The target was a phage gp6-like head-tail connector protein from the Terrabacteria group.

Target sequence: MSENMLEIVKKALLIPVTENYADEELLIHIASCRQLLITTGVPREVAESNSDPLVKALIIIFVKTNFGFKSDGTVRELPKSFDVLLRQLCLVPLASEVHGAPHE

Starting binder sequence: MRREIRRLIRIAEEKVEILKEMGLEVSAKRPEGLASALKKAFREGTMSLRMIRRFLKVAIDALDELIERRVRRNPTRKNRELLRRSLALN

All structures and effects on binding described here were computed predictions, and none was measured in a laboratory.

The first candidate carried M51E+L63A, both in helix 3 of the binder. Met51 had grazed target Leu78, while Leu63 had made no lasting contact. Given these mutations, the binder was predicted to bind worse than the parent, meaning the best design so far, here the starting sequence. Neither new residue engaged the target. Placing a charge near a leucine or thinning the binder's own packing could have been responsible, and the pair was dropped.

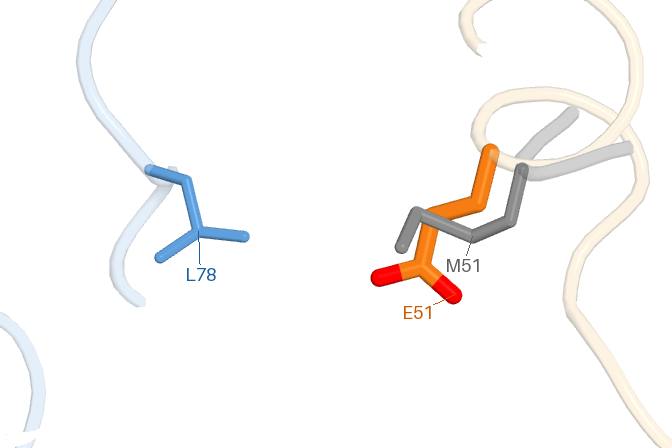
M51E is shown beside target Leu78, with the old side chain in gray, the new one in orange and the target in blue. In every panel, a dashed line is a polar contact in that particular model; only those that persist from model to model count as bonds in the text.

R50P replaced a helix 3 arginine that had formed a salt bridge with target Glu77. Computed binding was essentially unaltered, and the parent was retained. Proline made no stable contact with the target, which suggested that this salt bridge was dispensable.

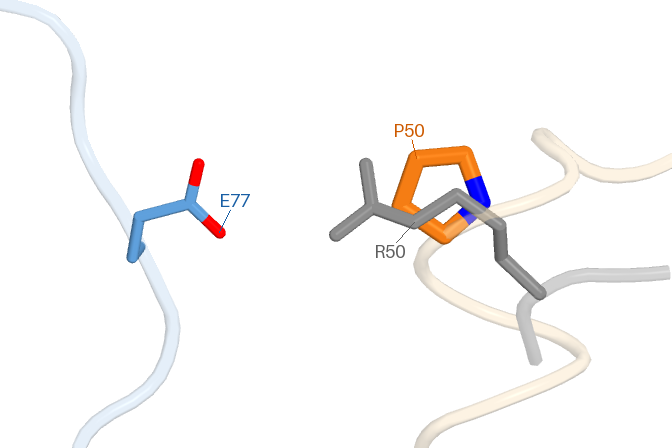
R50P is shown with target Glu77.

E32Q+A37S altered helix 2, where Glu32 had no regular target partner and Ala37 lay against target Thr40. With this variant, binding was expected to stay about level with the parent, which remained in place. Gln32 stayed out of the interface, while Ser37 rested on target Thr39 and hydrogen-bonded to its backbone, apparently exchanging one small contact for another.

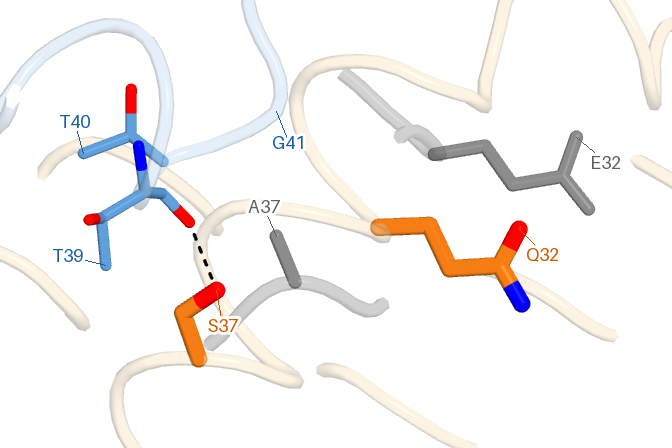
E32Q+A37S is shown with target Thr39, Thr40 and Gly41.

E25H+V58W combined a mutation at loop residue Glu25, which had no persistent contact, with one at helix 3 residue Val58, nestled among target Asp83, Leu86 and Arg87. The pair greatly weakened predicted binding and was discarded. The binder could no longer be placed reliably on the target. A bulky indole probably did not fit the space occupied by valine, although His25 may also have contributed.

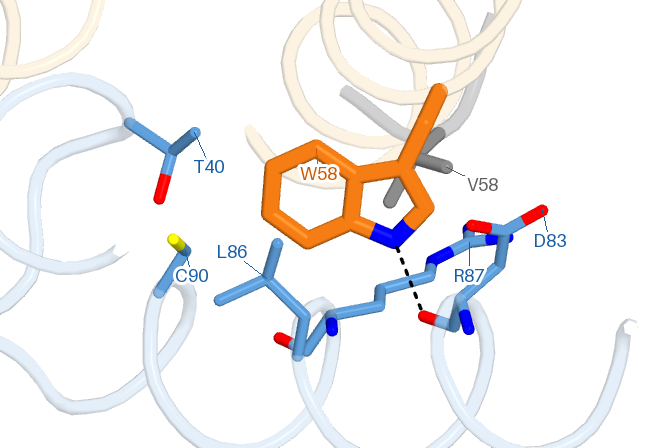
V58W is shown with target Thr40, Asp83, Leu86, Arg87 and Cys90.

P31T changed a helix 2 proline that had rested against target Cys90. The prediction marked this candidate as a far poorer binder, and it was not kept. Thr31 only brushed the cysteine. The proline ring may have supplied a compact nonpolar surface, or a local helix shape, that the polar, branched threonine could not reproduce.

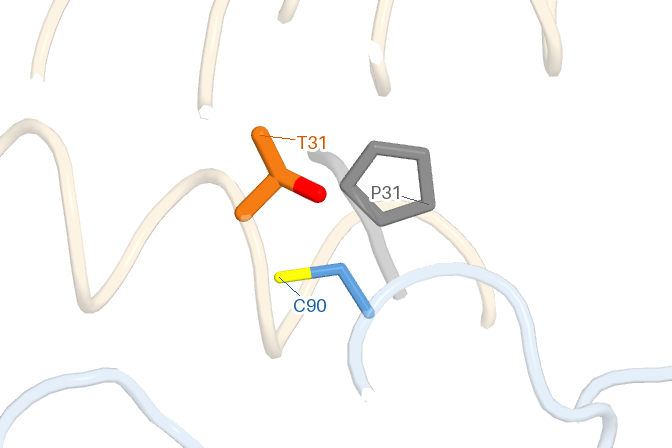
P31T is shown with target Cys90.

A37S was next made alone, at the helix 2 alanine that touched target Thr40. With only this mutation, the binder was predicted to bind much as before, and the parent stood. Ser37 again lay against target Thr39, this time without the hydrogen bond. The position seemed to accept either small side chain.

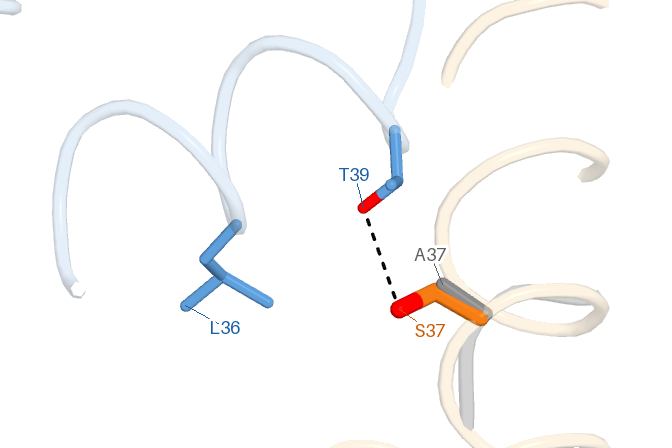
A37S is shown with target Leu36 and Thr39, with the old binder superimposed on the new pose.

R30F+A37H put aromatic rings into helix 2. Binder Arg30 had hydrogen-bonded to the backbone of target Leu89 and lain along Cys90, Val92 and Leu94, while binder Ala37 had met target Thr40. The computed result was weaker binding, so neither mutation was kept. Phe30 contacted target Val42, Pro43 and Cys90, His37 contacted target Thr39, Thr40 and Gly41, and binder Met47 reached Thr39. This new packing may not have repaid the loss of a hydrogen bond that a phenyl ring cannot donate, though the histidine's share was unresolved.

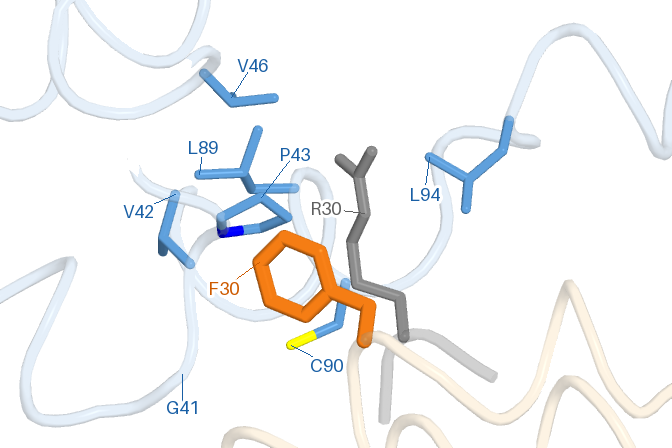
R30F is shown with target Gly41, Val42, Pro43, Val46, Leu89, Cys90 and Leu94.

P31I+R54N changed both the proline on target Cys90 and an arginine in helix 3. Arg54 had formed salt bridges with target Glu77 and Asp83, hydrogen-bonded to the backbone of Leu78 and Pro79, and leaned on Leu78 and Asp83. For this variant, binding was expected to fall far below that of the parent, which was retained. No dependable bound arrangement emerged. Asparagine was probably too short to sustain the arginine's network and lacked its charge, but replacing Pro31 had already been costly by itself.

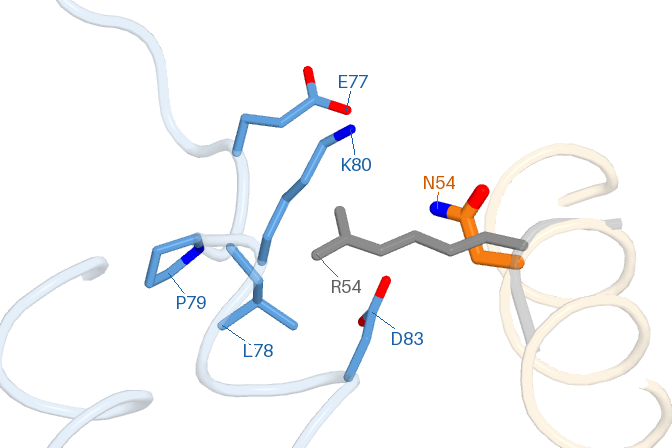
R54N is shown with target Glu77, Leu78, Pro79, Lys80 and Asp83, with the variant superimposed on the parent's pose.

A41S added a hydroxyl to a helix 2 residue with no sustained target contact. The mutation improved predicted binding, and this candidate became the parent. Ser41 only skimmed target Thr39, but binder Leu34 gained contact with target Gly41, and binder Met47 with Thr39. The benefit may therefore have been indirect, with neighbouring residues settling more closely around the end of this target helix.

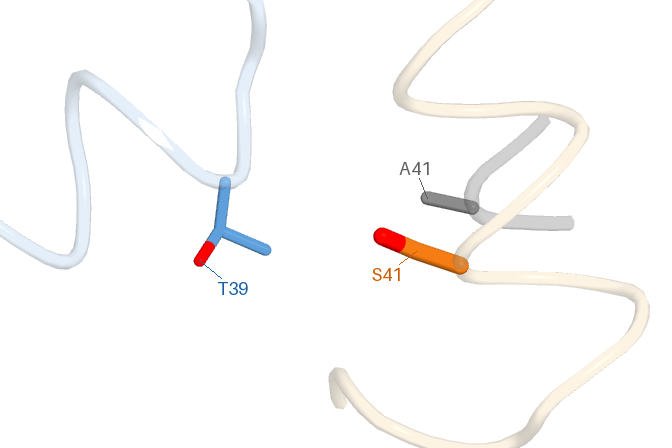
A41S is shown with target Thr39.

R54E reversed the charge of the helix 3 arginine, which in the new parent still held target Asp83 and the backbone of Leu78 and Pro79. It made modelled binding much worse and was rejected. The candidate had no well-defined position on the target. Glutamate cannot donate hydrogen bonds to backbone carbonyls and would be repelled by Asp83, so it plausibly undid both of the arginine's roles.

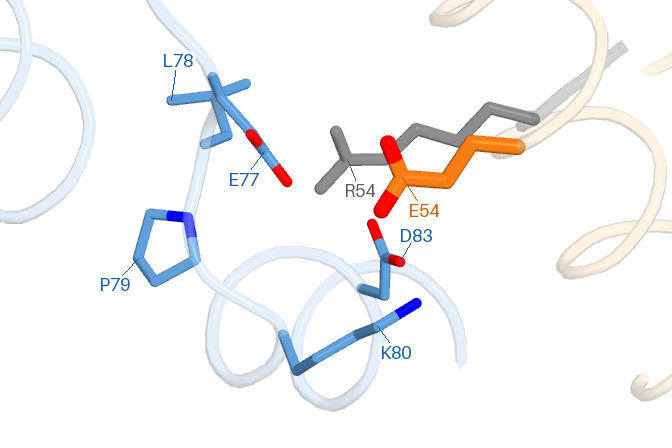
R54E is shown with target Glu77, Leu78, Pro79, Lys80 and Asp83.

R30W+R70N removed two binder arginines. Arg30 in helix 2 had bonded to the backbone of target Leu89 and touched Cys90 and Val92, whereas Arg70 in helix 3 had no consistent partner. Given this pair, the binder was predicted to bind far worse, leaving the parent unchanged. The complex was too uncertain for contacts to be assigned. As with R30F, an aromatic ring may have been a poor substitute for a flexible hydrogen-bond donor, but neither ring was tested alone.

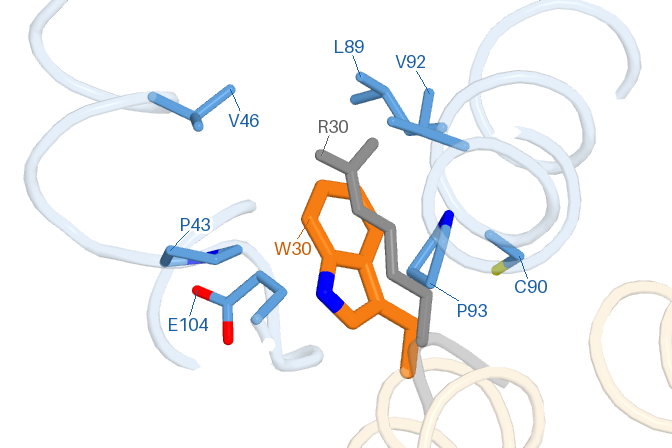
R30W is shown with target Pro43, Val46, Leu89, Cys90, Val92, Pro93 and Glu104.

F55W+V58I enlarged two helix 3 residues. Phe55 had sat against target Thr40, Phe82 and Leu86, and Val58 against target Asp83, Leu86 and Arg87. Weaker binding was computed, and the candidate was set aside. Trp55 contacted target Leu36, Leu78, Phe82 and Leu86 and hydrogen-bonded to Asp83, while Ile58 lost touch with Leu86. The binder shifted, so that its Asp61 gained a salt bridge with target Arg87, but its Arg30 left target Val92 and its Leu34 left target Gly41 and Cys90. The extra bulk seemed to win contacts for helix 3 at the expense of helix 2.

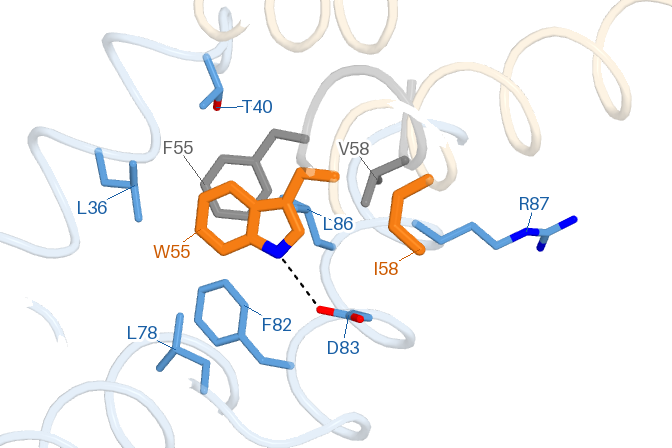
F55W+V58I is shown with target Leu36, Thr40, Leu78, Phe82, Asp83, Leu86 and Arg87.

R50K+R73P changed the helix 3 arginine paired with target Glu77 and a loop arginine that did not engage the target. With this variant, binding was expected to increase relative to the parent, and both mutations were carried forward. Lys50 preserved the salt bridge and Pro73 stayed out of the interface, so the contacts did not explain the gain or single out either mutation.

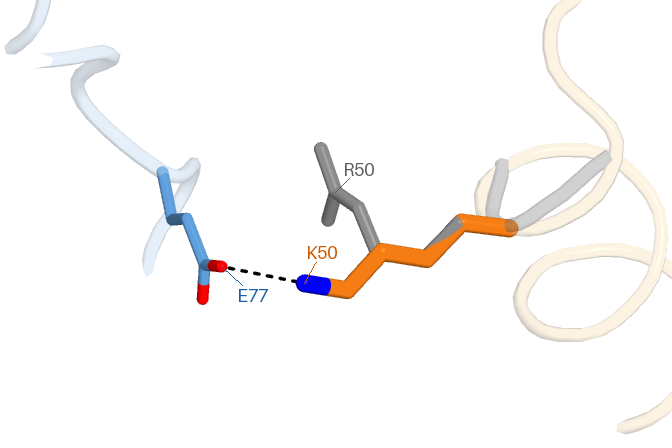
R50K is shown with target Glu77.

G33N gave a side chain to a helix 2 glycine in glancing contact with target Thr40 and Gly41. It weakened predicted binding, and the parent was kept. Asn33 touched the same residues just as lightly. Binder Ala37 gained contact with Thr40, but binder Leu34 lost target Gly41 and Leu86, and binder Leu38 lost Thr40. In this sequence, the added side chain appeared to unsettle its neighbours' packing.

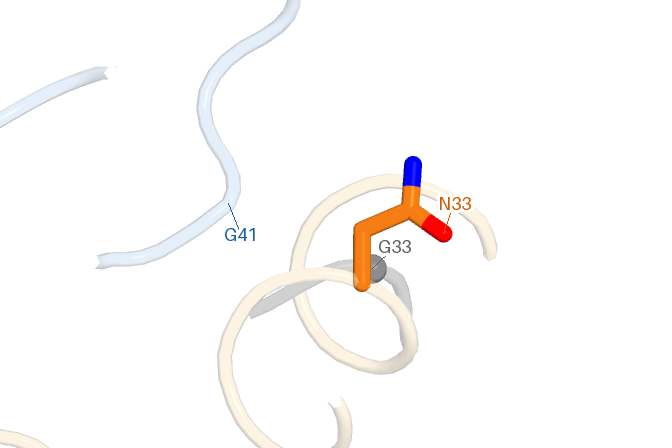
G33N is shown with target Gly41.

E25K reversed the charge of a binder loop residue with no lasting target contact. The prediction classed this candidate as a poorer binder, and it was dropped. Lys25 found no stable partner either, so the contacts left the loss unexplained.

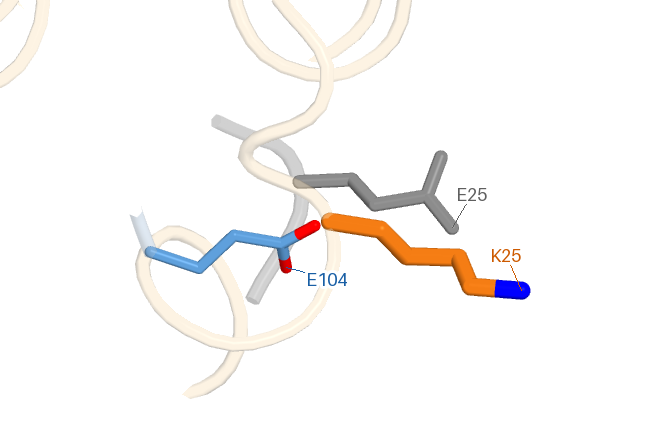
E25K is shown with target Glu104.

F55E put an acid in place of the helix 3 ring seated on target Thr40, Phe82 and Leu86. Given this mutation, the binder was predicted to bind far worse, and phenylalanine was retained. Glu55 lost that packing and lay near the like charge of target Asp83. Binder Leu34, Leu38 and Met47 also parted from target Gly41, Thr40 and Thr39, respectively. Repulsion probably compounded the cost of uncovering a largely hydrophobic patch.

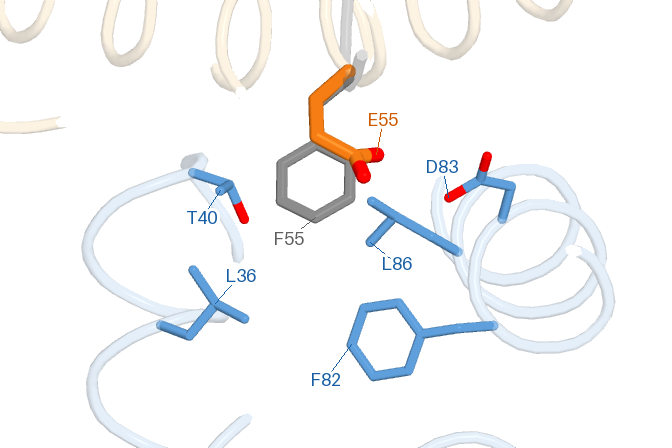
F55E is shown with target Leu36, Thr40, Phe82, Asp83 and Leu86.

V26K+R70Y altered Val26 in helix 2, which had grazed target Leu94, and Arg70 in helix 3, which had no regular contact. Computed binding was much weaker, and the pair was discarded. Lys26 merely brushed target Glu97, without a salt bridge, and Tyr70 did not engage the target. Binder Phe55 gained target Leu36, while binder Leu34 lost target Gly41. These modest changes did not account for so large an effect.

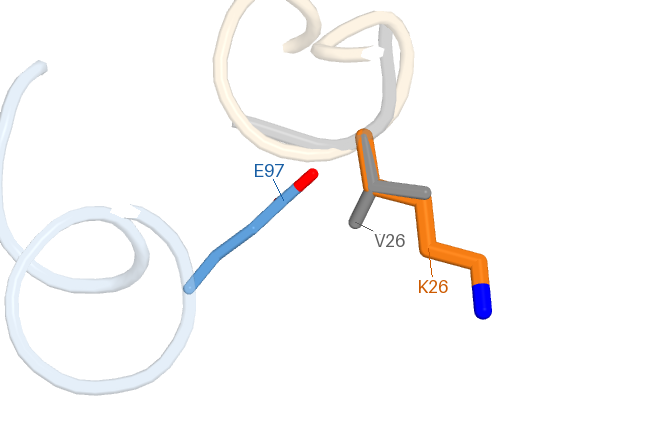
V26K is shown with target Glu97, with the old binder superimposed on the new pose.

G33N+L34M changed adjacent helix 2 residues. Gly33 had lightly touched target Thr40 and Gly41, and Leu34 had lain against target Thr40, Gly41, Leu86 and Cys90. For this variant, binding was expected to rise above that of the parent, and both mutations were adopted. Asn33 remained peripheral, while Met34 kept all of the leucine's partners except Gly41. Binder Ala37 gained target Thr40, and binder Phe55 gained target Leu36. Because G33N alone had been unfavorable in the same parent, the benefit pointed to methionine, by itself or in concert with Asn33. Its flexible, unbranched chain may have maintained the contact with Leu86 that leucine had lost beside asparagine.

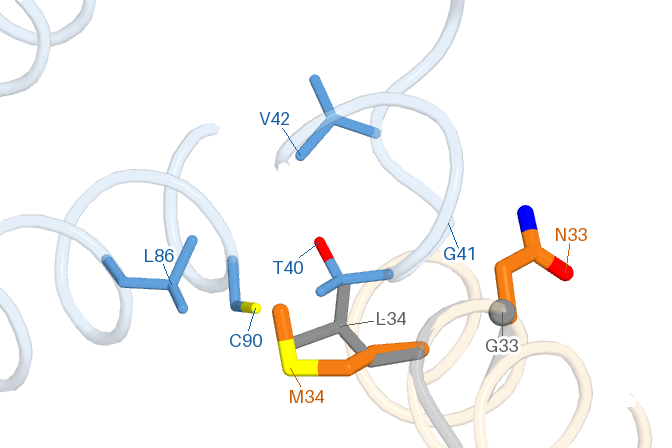
G33N+L34M is shown with target Thr40, Gly41, Val42, Leu86 and Cys90.

The best design overall thus carried G33N+L34M+A41S+R50K+R73P. It was predicted to bind far better than the starting binder, and its interface was modelled with confidence.

Final binder sequence: MRREIRRLIRIAEEKVEILKEMGLEVSAKRPENMASALKKSFREGTMSLKMIRRFLKVAIDALDELIERRVRPNPTRKNRELLRRSLALN

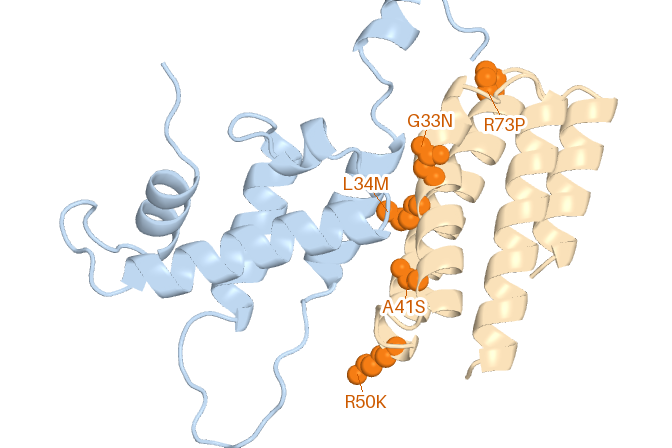
The final complex is shown with the target in pale blue, the binder in pale orange and the side chains that differ from the start as orange spheres.

Taken together, the predictions favored a binder whose helices 2 and 3 covered target Leu36, Thr40, Phe82, Leu86 and Cys90 with closely fitted nonpolar side chains: proline at 31, flexible methionine at 34 beside Asn33, phenylalanine at 55 and compact valine at 58. They strongly favored arginine at 54, which engaged both target Asp83 and the backbone of Leu78 and Pro79. Binder Arg30 similarly bonded to the backbone of target Leu89 and Val92, although its support came only from paired mutations. Small residues suited binder positions 37 and 41, with serine preferred at 41, and position 50 was tolerant. Binder Ala62, Glu65 and Leu66 covered target Leu91, and Glu65 paired with target Arg87, but these positions were never varied.

The predictions disfavored acids at binder positions 54 and 55 near target Asp83, replacement of Pro31, lysine at 25, and Asn33 beside Leu34. Candidates with aromatic rings at 30, larger residues at 55 and 58, or mutations at 26 and 70 also lost predicted binding, though none of those changes was isolated. On the whole, the predictions favored modest adjustments that kept both helices seated over bulkier side chains that reached for new contacts.